The target was a bacterial cupin type-2 domain-containing protein. The binding site lay across several of its β-strands and their adjoining loops, a surface of mixed charged and nonpolar residues.

Target sequence: MSEIFLHDSEQQWTDLGEGVMRKILVFNDELMLMKVRFKKGATGALHQHPHTQISYVSAGTFRYHIDGVDRILTAGDSCIIYSQLVHGCECLEEGELIDSFTPYREDFVQST

Starting 94-residue minibinder: GLSKKEKKAKGRSIGREIAMAFMGIQQPIRAYLKKKKNAEIAEVRKTTKSKKLAKAKIKEVKEKYRAITEAIQIPLRRLFLAVVDPVSEEYGLN

Structure prediction before any mutation:
Amino acid sequence: MSEIFLHDSEQQWTDLGEGVMRKILVFNDELMLMKVRFKKGATGALHQHPHTQISYVSAGTFRYHIDGVDRILTAGDSCIIYSQLVHGCECLEEGELIDSFTPYREDFVQST
Amino acid sequence: GLSKKEKKAKGRSIGREIAMAFMGIQQPIRAYLKKKKNAEIAEVRKTTKSKKLAKAKIKEVKEKYRAITEAIQIPLRRLFLAVVDPVSEEYGLN
Repeated sequence: MSEIFLHDSEQQWTDLGEGVMRKILVFNDELMLMKVRFKKGATGALHQHPHTQISYVSAGTFRYHIDGVDRILTAGDSCIIYSQLVHGCECLEEGELIDSFTPYREDFVQST
Repeated sequence: GLSKKEKKAKGRSIGREIAMAFMGIQQPIRAYLKKKKNAEIAEVRKTTKSKKLAKAKIKEVKEKYRAITEAIQIPLRRLFLAVVDPVSEEYGLN
């Protein structure tokens, strides 16, 4: 689990390649918060996972596909992705997402 | 004859099938390219004695596979949208 307080400037970005970067923020076994930065045109590839996810658009514009439906989301908008729903996104204007997961993404923490 | 609710449910089902199909295409391609990239990096390390030269060659391999991946992702994304957009319009999902 993380510290209770976290200063954003002290956390490091992980470069995922193809115009996408991730920064893990606060978490415990039940919840995880992170930021994902996208360059214009970068995508989150279609995939699924057991975690329930909330995505909040803090900046930019994204086209989301979730469970057979597409929507364009802009700063201030959000979506929920229930367990195992197939989803992906495309960054239409450079931006950032604030993503939360329950349970936490153990695959992001335990991988070296 | 379908109700508004039934029409939207049908559209969502079709959209799920489309997304599953594209995920099934995209994931093996991405896995194959990652495997090829890692094999080329391993070969550079095996055959290049200078650490400085090896680092430069590895950077070139990474840039090569980034370009190939982007060249595949753009048309695949366009095709995905070309299939999904008419379904969304027909079934009132947009």

From its first helix, the binder paired Arg16 and Arg30 with target Asp67 and Glu18, and laid Met23 against target Leu46, His47 and Val86. From its second, it set Phe80 against target Leu46 and His65. All structures were computed, and every statement about binding was a prediction drawn from a modelled interface, not a measurement.

## Design 1

G15E/R77H modified the starting binder, and its predicted affinity fell sharply. Binder Gly15 had grazed target His65 and Gly68, while Arg77 had formed a salt bridge with target Glu90. No reliable pose emerged, so crowding by the glutamate and loss of the bridge were only possible explanations.

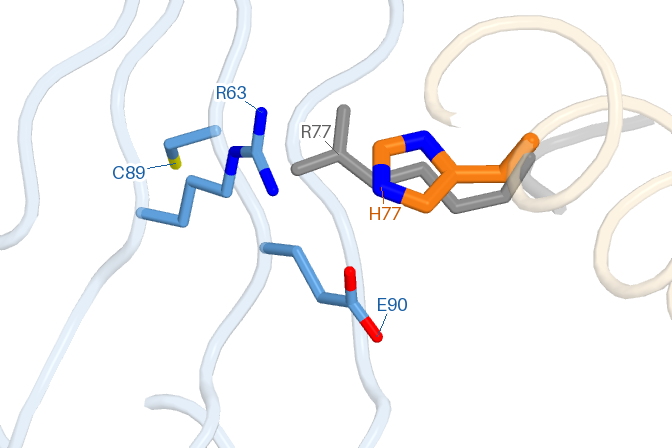
R77H overlaid on the earlier pose, with the old side chain gray, the new one orange, and target Arg63, Cys89 and Glu90 blue. The close-ups each come from a single predicted structure, whose polar contacts are dashed; the text follows the consensus of the predictions, so the two can differ.

## Design 2

The Q73H/L93W variant brought a loss of predicted affinity. Binder Gln73 had brushed target Thr43, and Leu93, in a loop, had rested on target Val69 while its backbone hydrogen-bonded to target Arg71. The variant could not be placed with confidence, leaving the cause open.

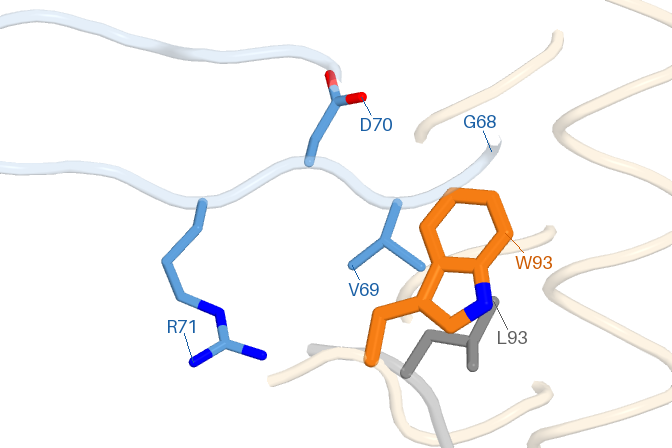
L93W beside target Gly68, Val69, Asp70 and Arg71.

## Design 3

E70N/L93D weakened predicted binding. Binder Glu70 had made no lasting contact, whereas Leu93 had offered target Val69 a nonpolar partner. Aspartate would plausibly fill that role poorly, though no dependable pose was available to check.

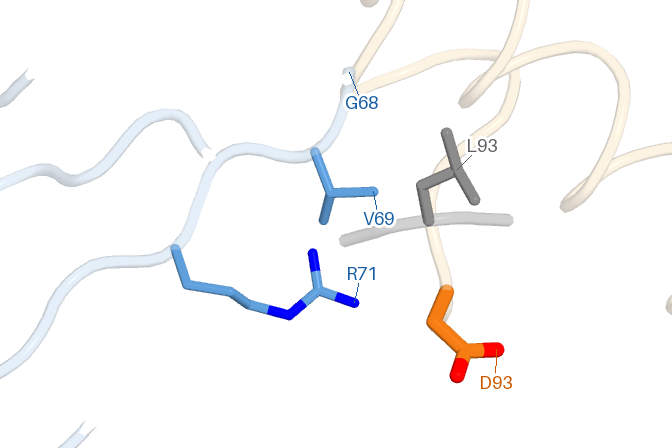
L93D beside target Gly68, Val69 and Arg71.

## Design 4

Between R16L/F22S/Q73N and the current lead, predicted binding strongly favored the lead. Binder Phe22 and Gln73 had made only glancing contacts, but Arg16 had formed a salt bridge with target Asp67, which leucine cannot do. That loss may have contributed, although the new binding geometry was uncertain.

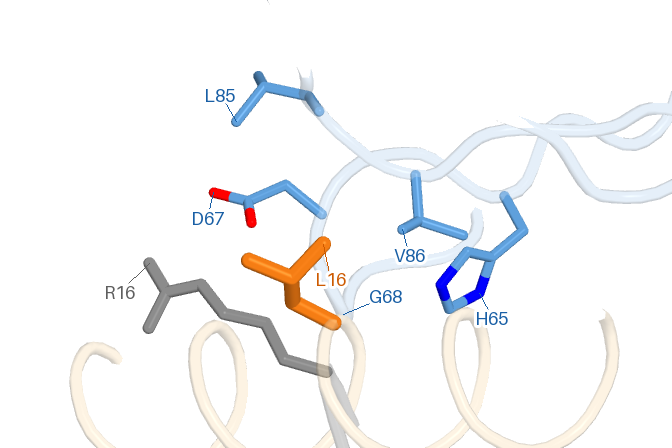
R16L overlaid on the earlier pose, near target His65, Asp67 and Val86.

## Design 5

Within the binder's first helix, R12Y greatly decreased predicted affinity. Arg12 had lain against target Val69, and the variant had no convincing pose. A rigid aromatic ring perhaps fitted there less well than a flexible chain.

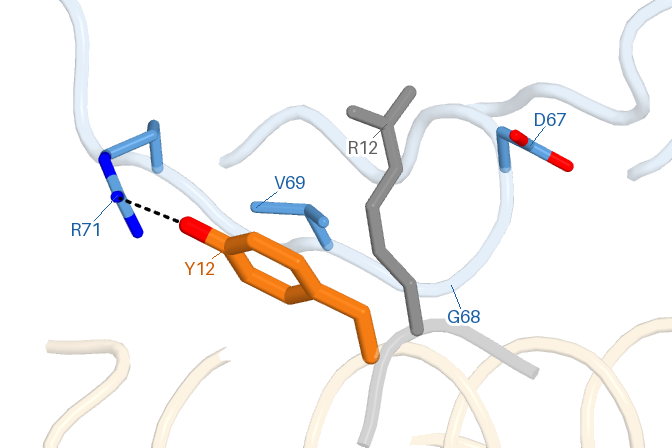
R12Y near target Asp67, Gly68, Val69 and Arg71.

## Design 6

With L81N, the binder's predicted hold tightened greatly. Like leucine, asparagine reached from the second helix to target Arg63, but it also hydrogen-bonded to target Glu90. Nearby, binder Arg77 traded its Glu90 salt bridge for a hydrogen bond to the backbone of target Cys89. A large greasy side chain had probably suited this charged patch poorly. This design became the current lead.

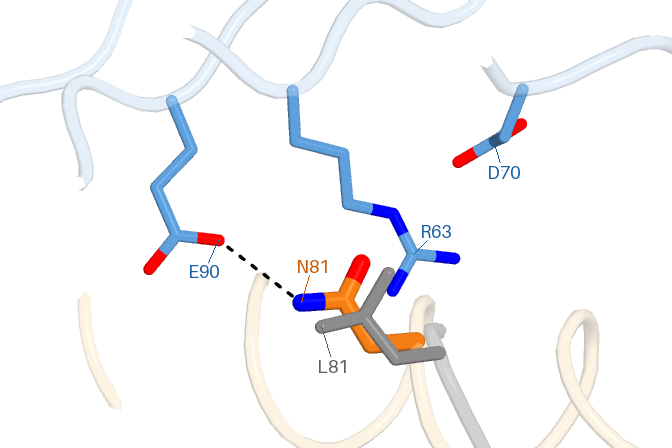
L81N among target Arg63, Asp70 and Glu90.

## Design 7

When Q73A/R77K modified the new lead, predicted affinity fell steeply, and no reliable pose remained. Binder Gln73 had hydrogen-bonded to target Thr43, and Arg77 to the backbone of target Cys89. Alanine lacks a polar group for the first bond, and lysine may have lacked the reach for the second.

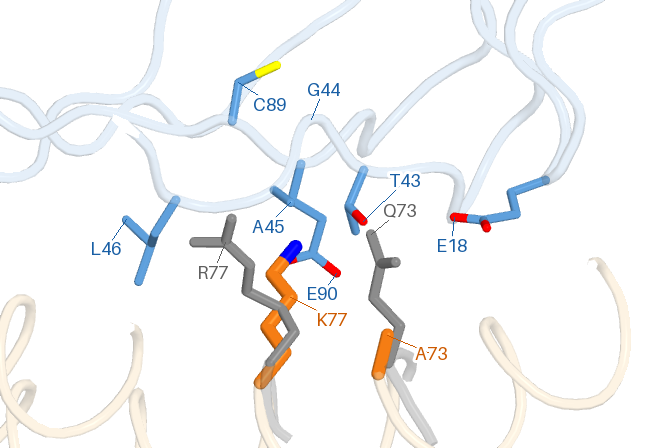
Q73A/R77K overlaid on the earlier pose, near target Thr43, Cys89 and Glu90.

## Design 8

The M20Y/D85N variant produced a large loss of predicted affinity. Binder Met20 had only skimmed target Gln48 and Val86, while Asp85 had formed a salt bridge with target Arg63. Added bulk or lost charge could have been responsible, but the pose was too uncertain to tell.

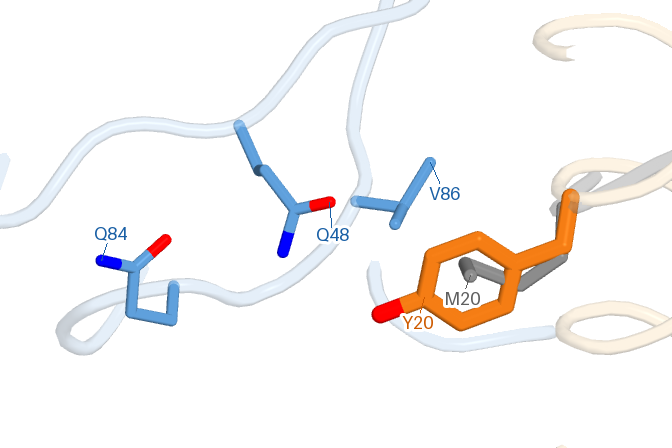
M20Y overlaid on the earlier pose, near target Gln48, Gln84 and Val86.

## Design 9

R77M/V84M strengthened predicted binding. Where binder Arg77 had engaged target Cys89 and Glu90, Met77 nestled against target Thr43, Leu46 and Cys89. Binder Val84 had scarcely reached the surface, whereas the longer Met84 lay against target His65 and Asp70. Closer packing was a likely reason, though neither change was tested alone. Both were carried forward.

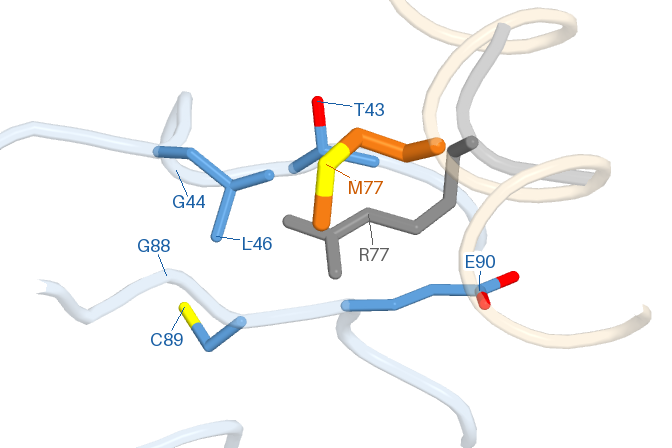
R77M near target Thr43, Leu46, Cys89 and Glu90.

## Design 10

When R66G/I74Q/N81E met the current lead, the predicted advantage went to the variant. Binder Gln74 hydrogen-bonded to the backbone of target Gly41, a residue that isoleucine had only grazed. Binder Gly66 gave up arginine's contacts with target Asp15 and Gly17. Binder Glu81 kept a backbone hydrogen bond to target Arg63, but replaced the bond to target Glu90 with a close approach of like charges. The new Gly41 bond may have offset these apparent costs. All three changes were carried forward.

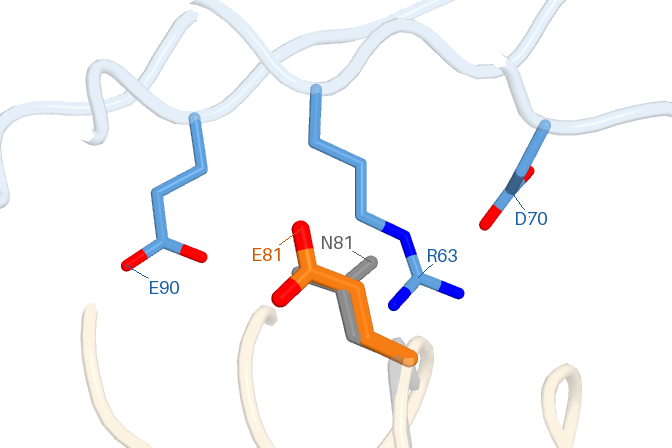
N81E among target Arg63, Asp70 and Glu90.

## Design 11

Within the second helix, T69G/Q73Y/D85R decreased predicted affinity. Binder Gly69 lost most of threonine's contact with target Glu18, and Tyr73 leaned on that glutamate instead of target Ala45. Binder Arg85 lost the salt bridge to target Arg63, as expected of a charge reversal, and binder Arg30 lost its bridge to Glu18.

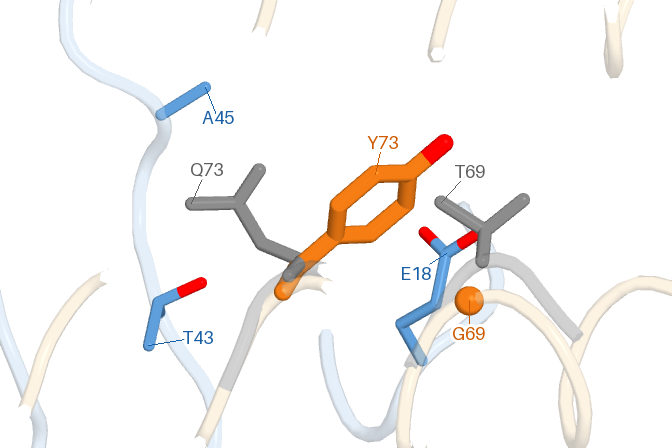
T69G/Q73Y near target Glu18, Thr43 and Ala45.

## Design 12

With Q73Y alone, the predicted hold loosened greatly. Tyrosine kept glutamine's contact with target Ala45, but binder Gln26, Arg30 and Glu70 lost their packing against target Leu46, Ala45 and Glu18, respectively. The ring seemed to disturb the surrounding fit, despite a new salt bridge between binder Glu81 and target Arg63.

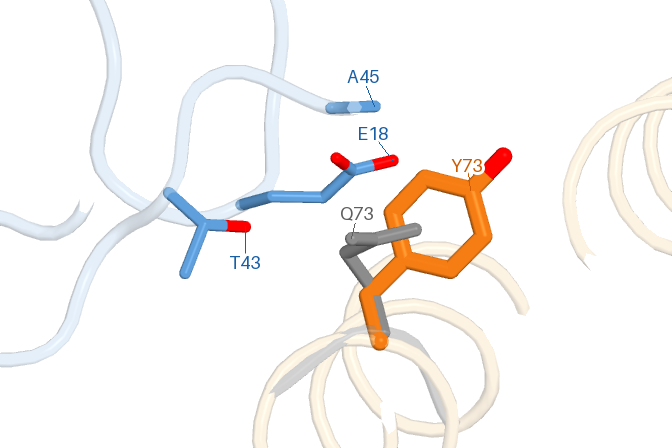
Q73Y near target Glu18, Thr43 and Ala45.

## Design 13

F22Y/M23H altered the first helix, and predicted affinity dropped sharply. Binder Phe22 had been marginal to the interface, but Met23 had covered target Leu46, His47 and Val86. Polar histidine plausibly suited this largely nonpolar patch less well, though no trustworthy pose supported the inference.

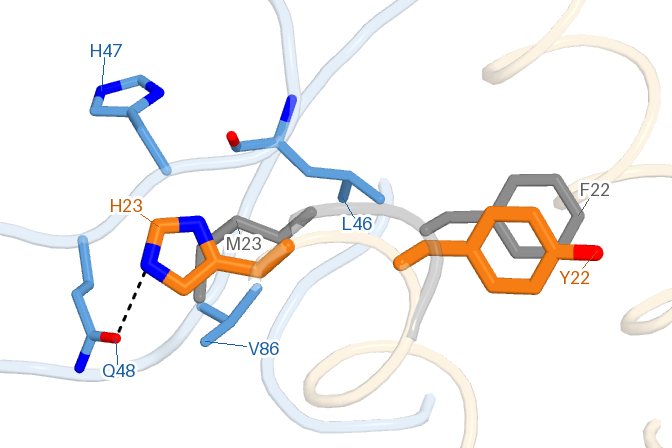
F22Y/M23H near target Leu46, His47, Gln48 and Val86.

## Design 14

The T69R/L93Q variant gave a loss of predicted affinity. Binder Gln93 kept the backbone bond to target Arg71 and added contact with target Val69. Binder Arg69 gained a salt bridge to target Glu18 while binder Arg30 lost its own, suggesting that the two arginines competed for one partner.

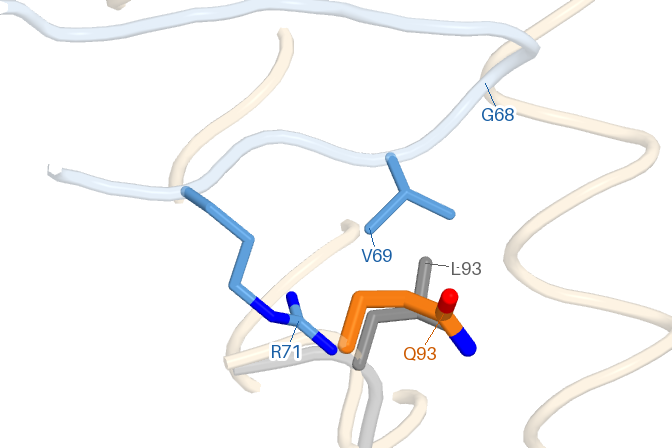
L93Q beside target Gly68, Val69 and Arg71.

## Design 15

Set against R16T/E81D, the current lead kept the advantage in predicted binding. Binder Thr16 replaced arginine's salt bridge to target Asp67 with a hydrogen bond to the backbone of target Gly68. Binder Asp81 gained a bridge to target Arg63, but sat near both Asp70 and Glu90 of the target. The lost bridge or added repulsion may have outweighed the gains.

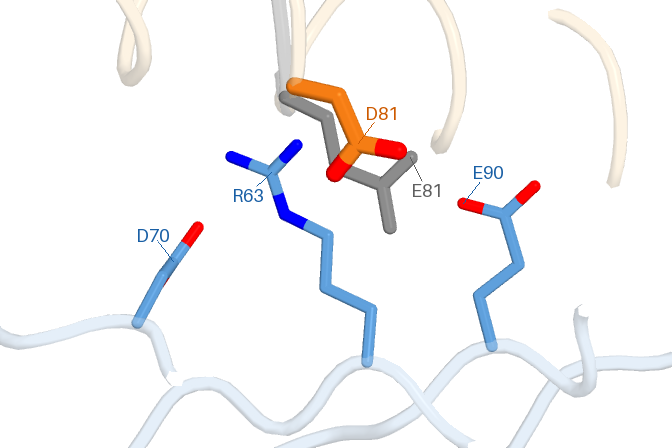
E81D among target Arg63, Asp70 and Glu90.

## Design 16

Within the binder, R12M/E81A did not appreciably alter predicted affinity. Met12 kept contact with target Val69 but lost arginine's bonds to target Asp67. Binder Ala81 still touched target Arg63, shedding both the backbone bond and the like charge beside target Glu90. These effects may have cancelled, and the current lead was retained.

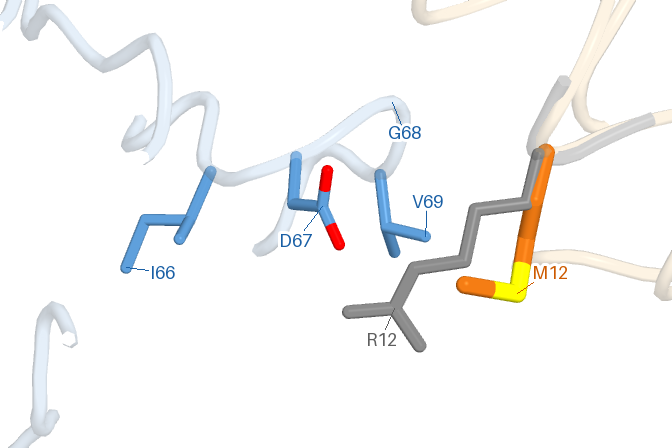
R12M near target Ile66, Asp67, Gly68 and Val69.

## What the predictions favored

Design 10 was the best overall. It differed from the start by R66G/I74Q/R77M/L81E/V84M and was predicted to bind far more strongly, through a confidently modelled interface.

Final sequence: GLSKKEKKAKGRSIGREIAMAFMGIQQPIRAYLKKKKNAEIAEVRKTTKSKKLAKAKIKEVKEKYGAITEAIQQPLMRLFEAVMDPVSEEYGLN

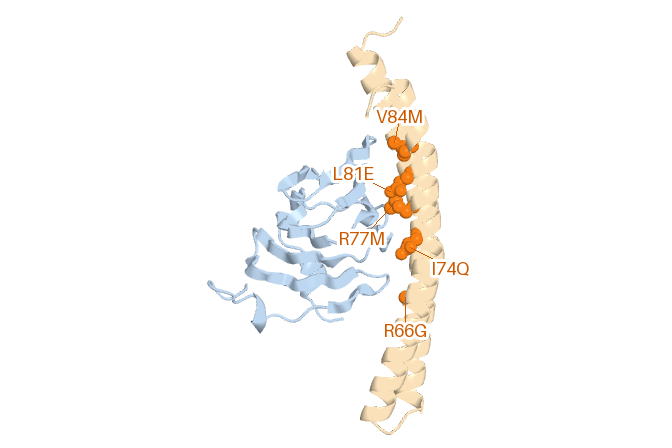
The final complex, with the target pale blue, the binder pale orange, and side chains that differ from the start as orange spheres.

The predictions favored a binder with a nonpolar center: Met23, Met77, Phe80 and Met84 spread over target Thr43, Ala45, Leu46, His65 and Val86, with small Ala19 against His65. Around these, complementary charges paired binder Arg12 and Arg16 with target Asp67, Arg30 with target Glu18, Arg78 with target Glu90, and Asp85 with target Arg63. Binder glutamines at 26 and 74 supplied hydrogen bonds to the target's backbone.

Single changes argued against tyrosine at binder positions 12 and 73, and against leucine at 81, where asparagine did far better and glutamate or alanine was accommodated alongside other changes. Less certainly, because the changes came in groups, the predictions disfavored removing the binder's charges at 16 or 85, placing histidine at 23, replacing Leu93, or bringing a second arginine to target Glu18.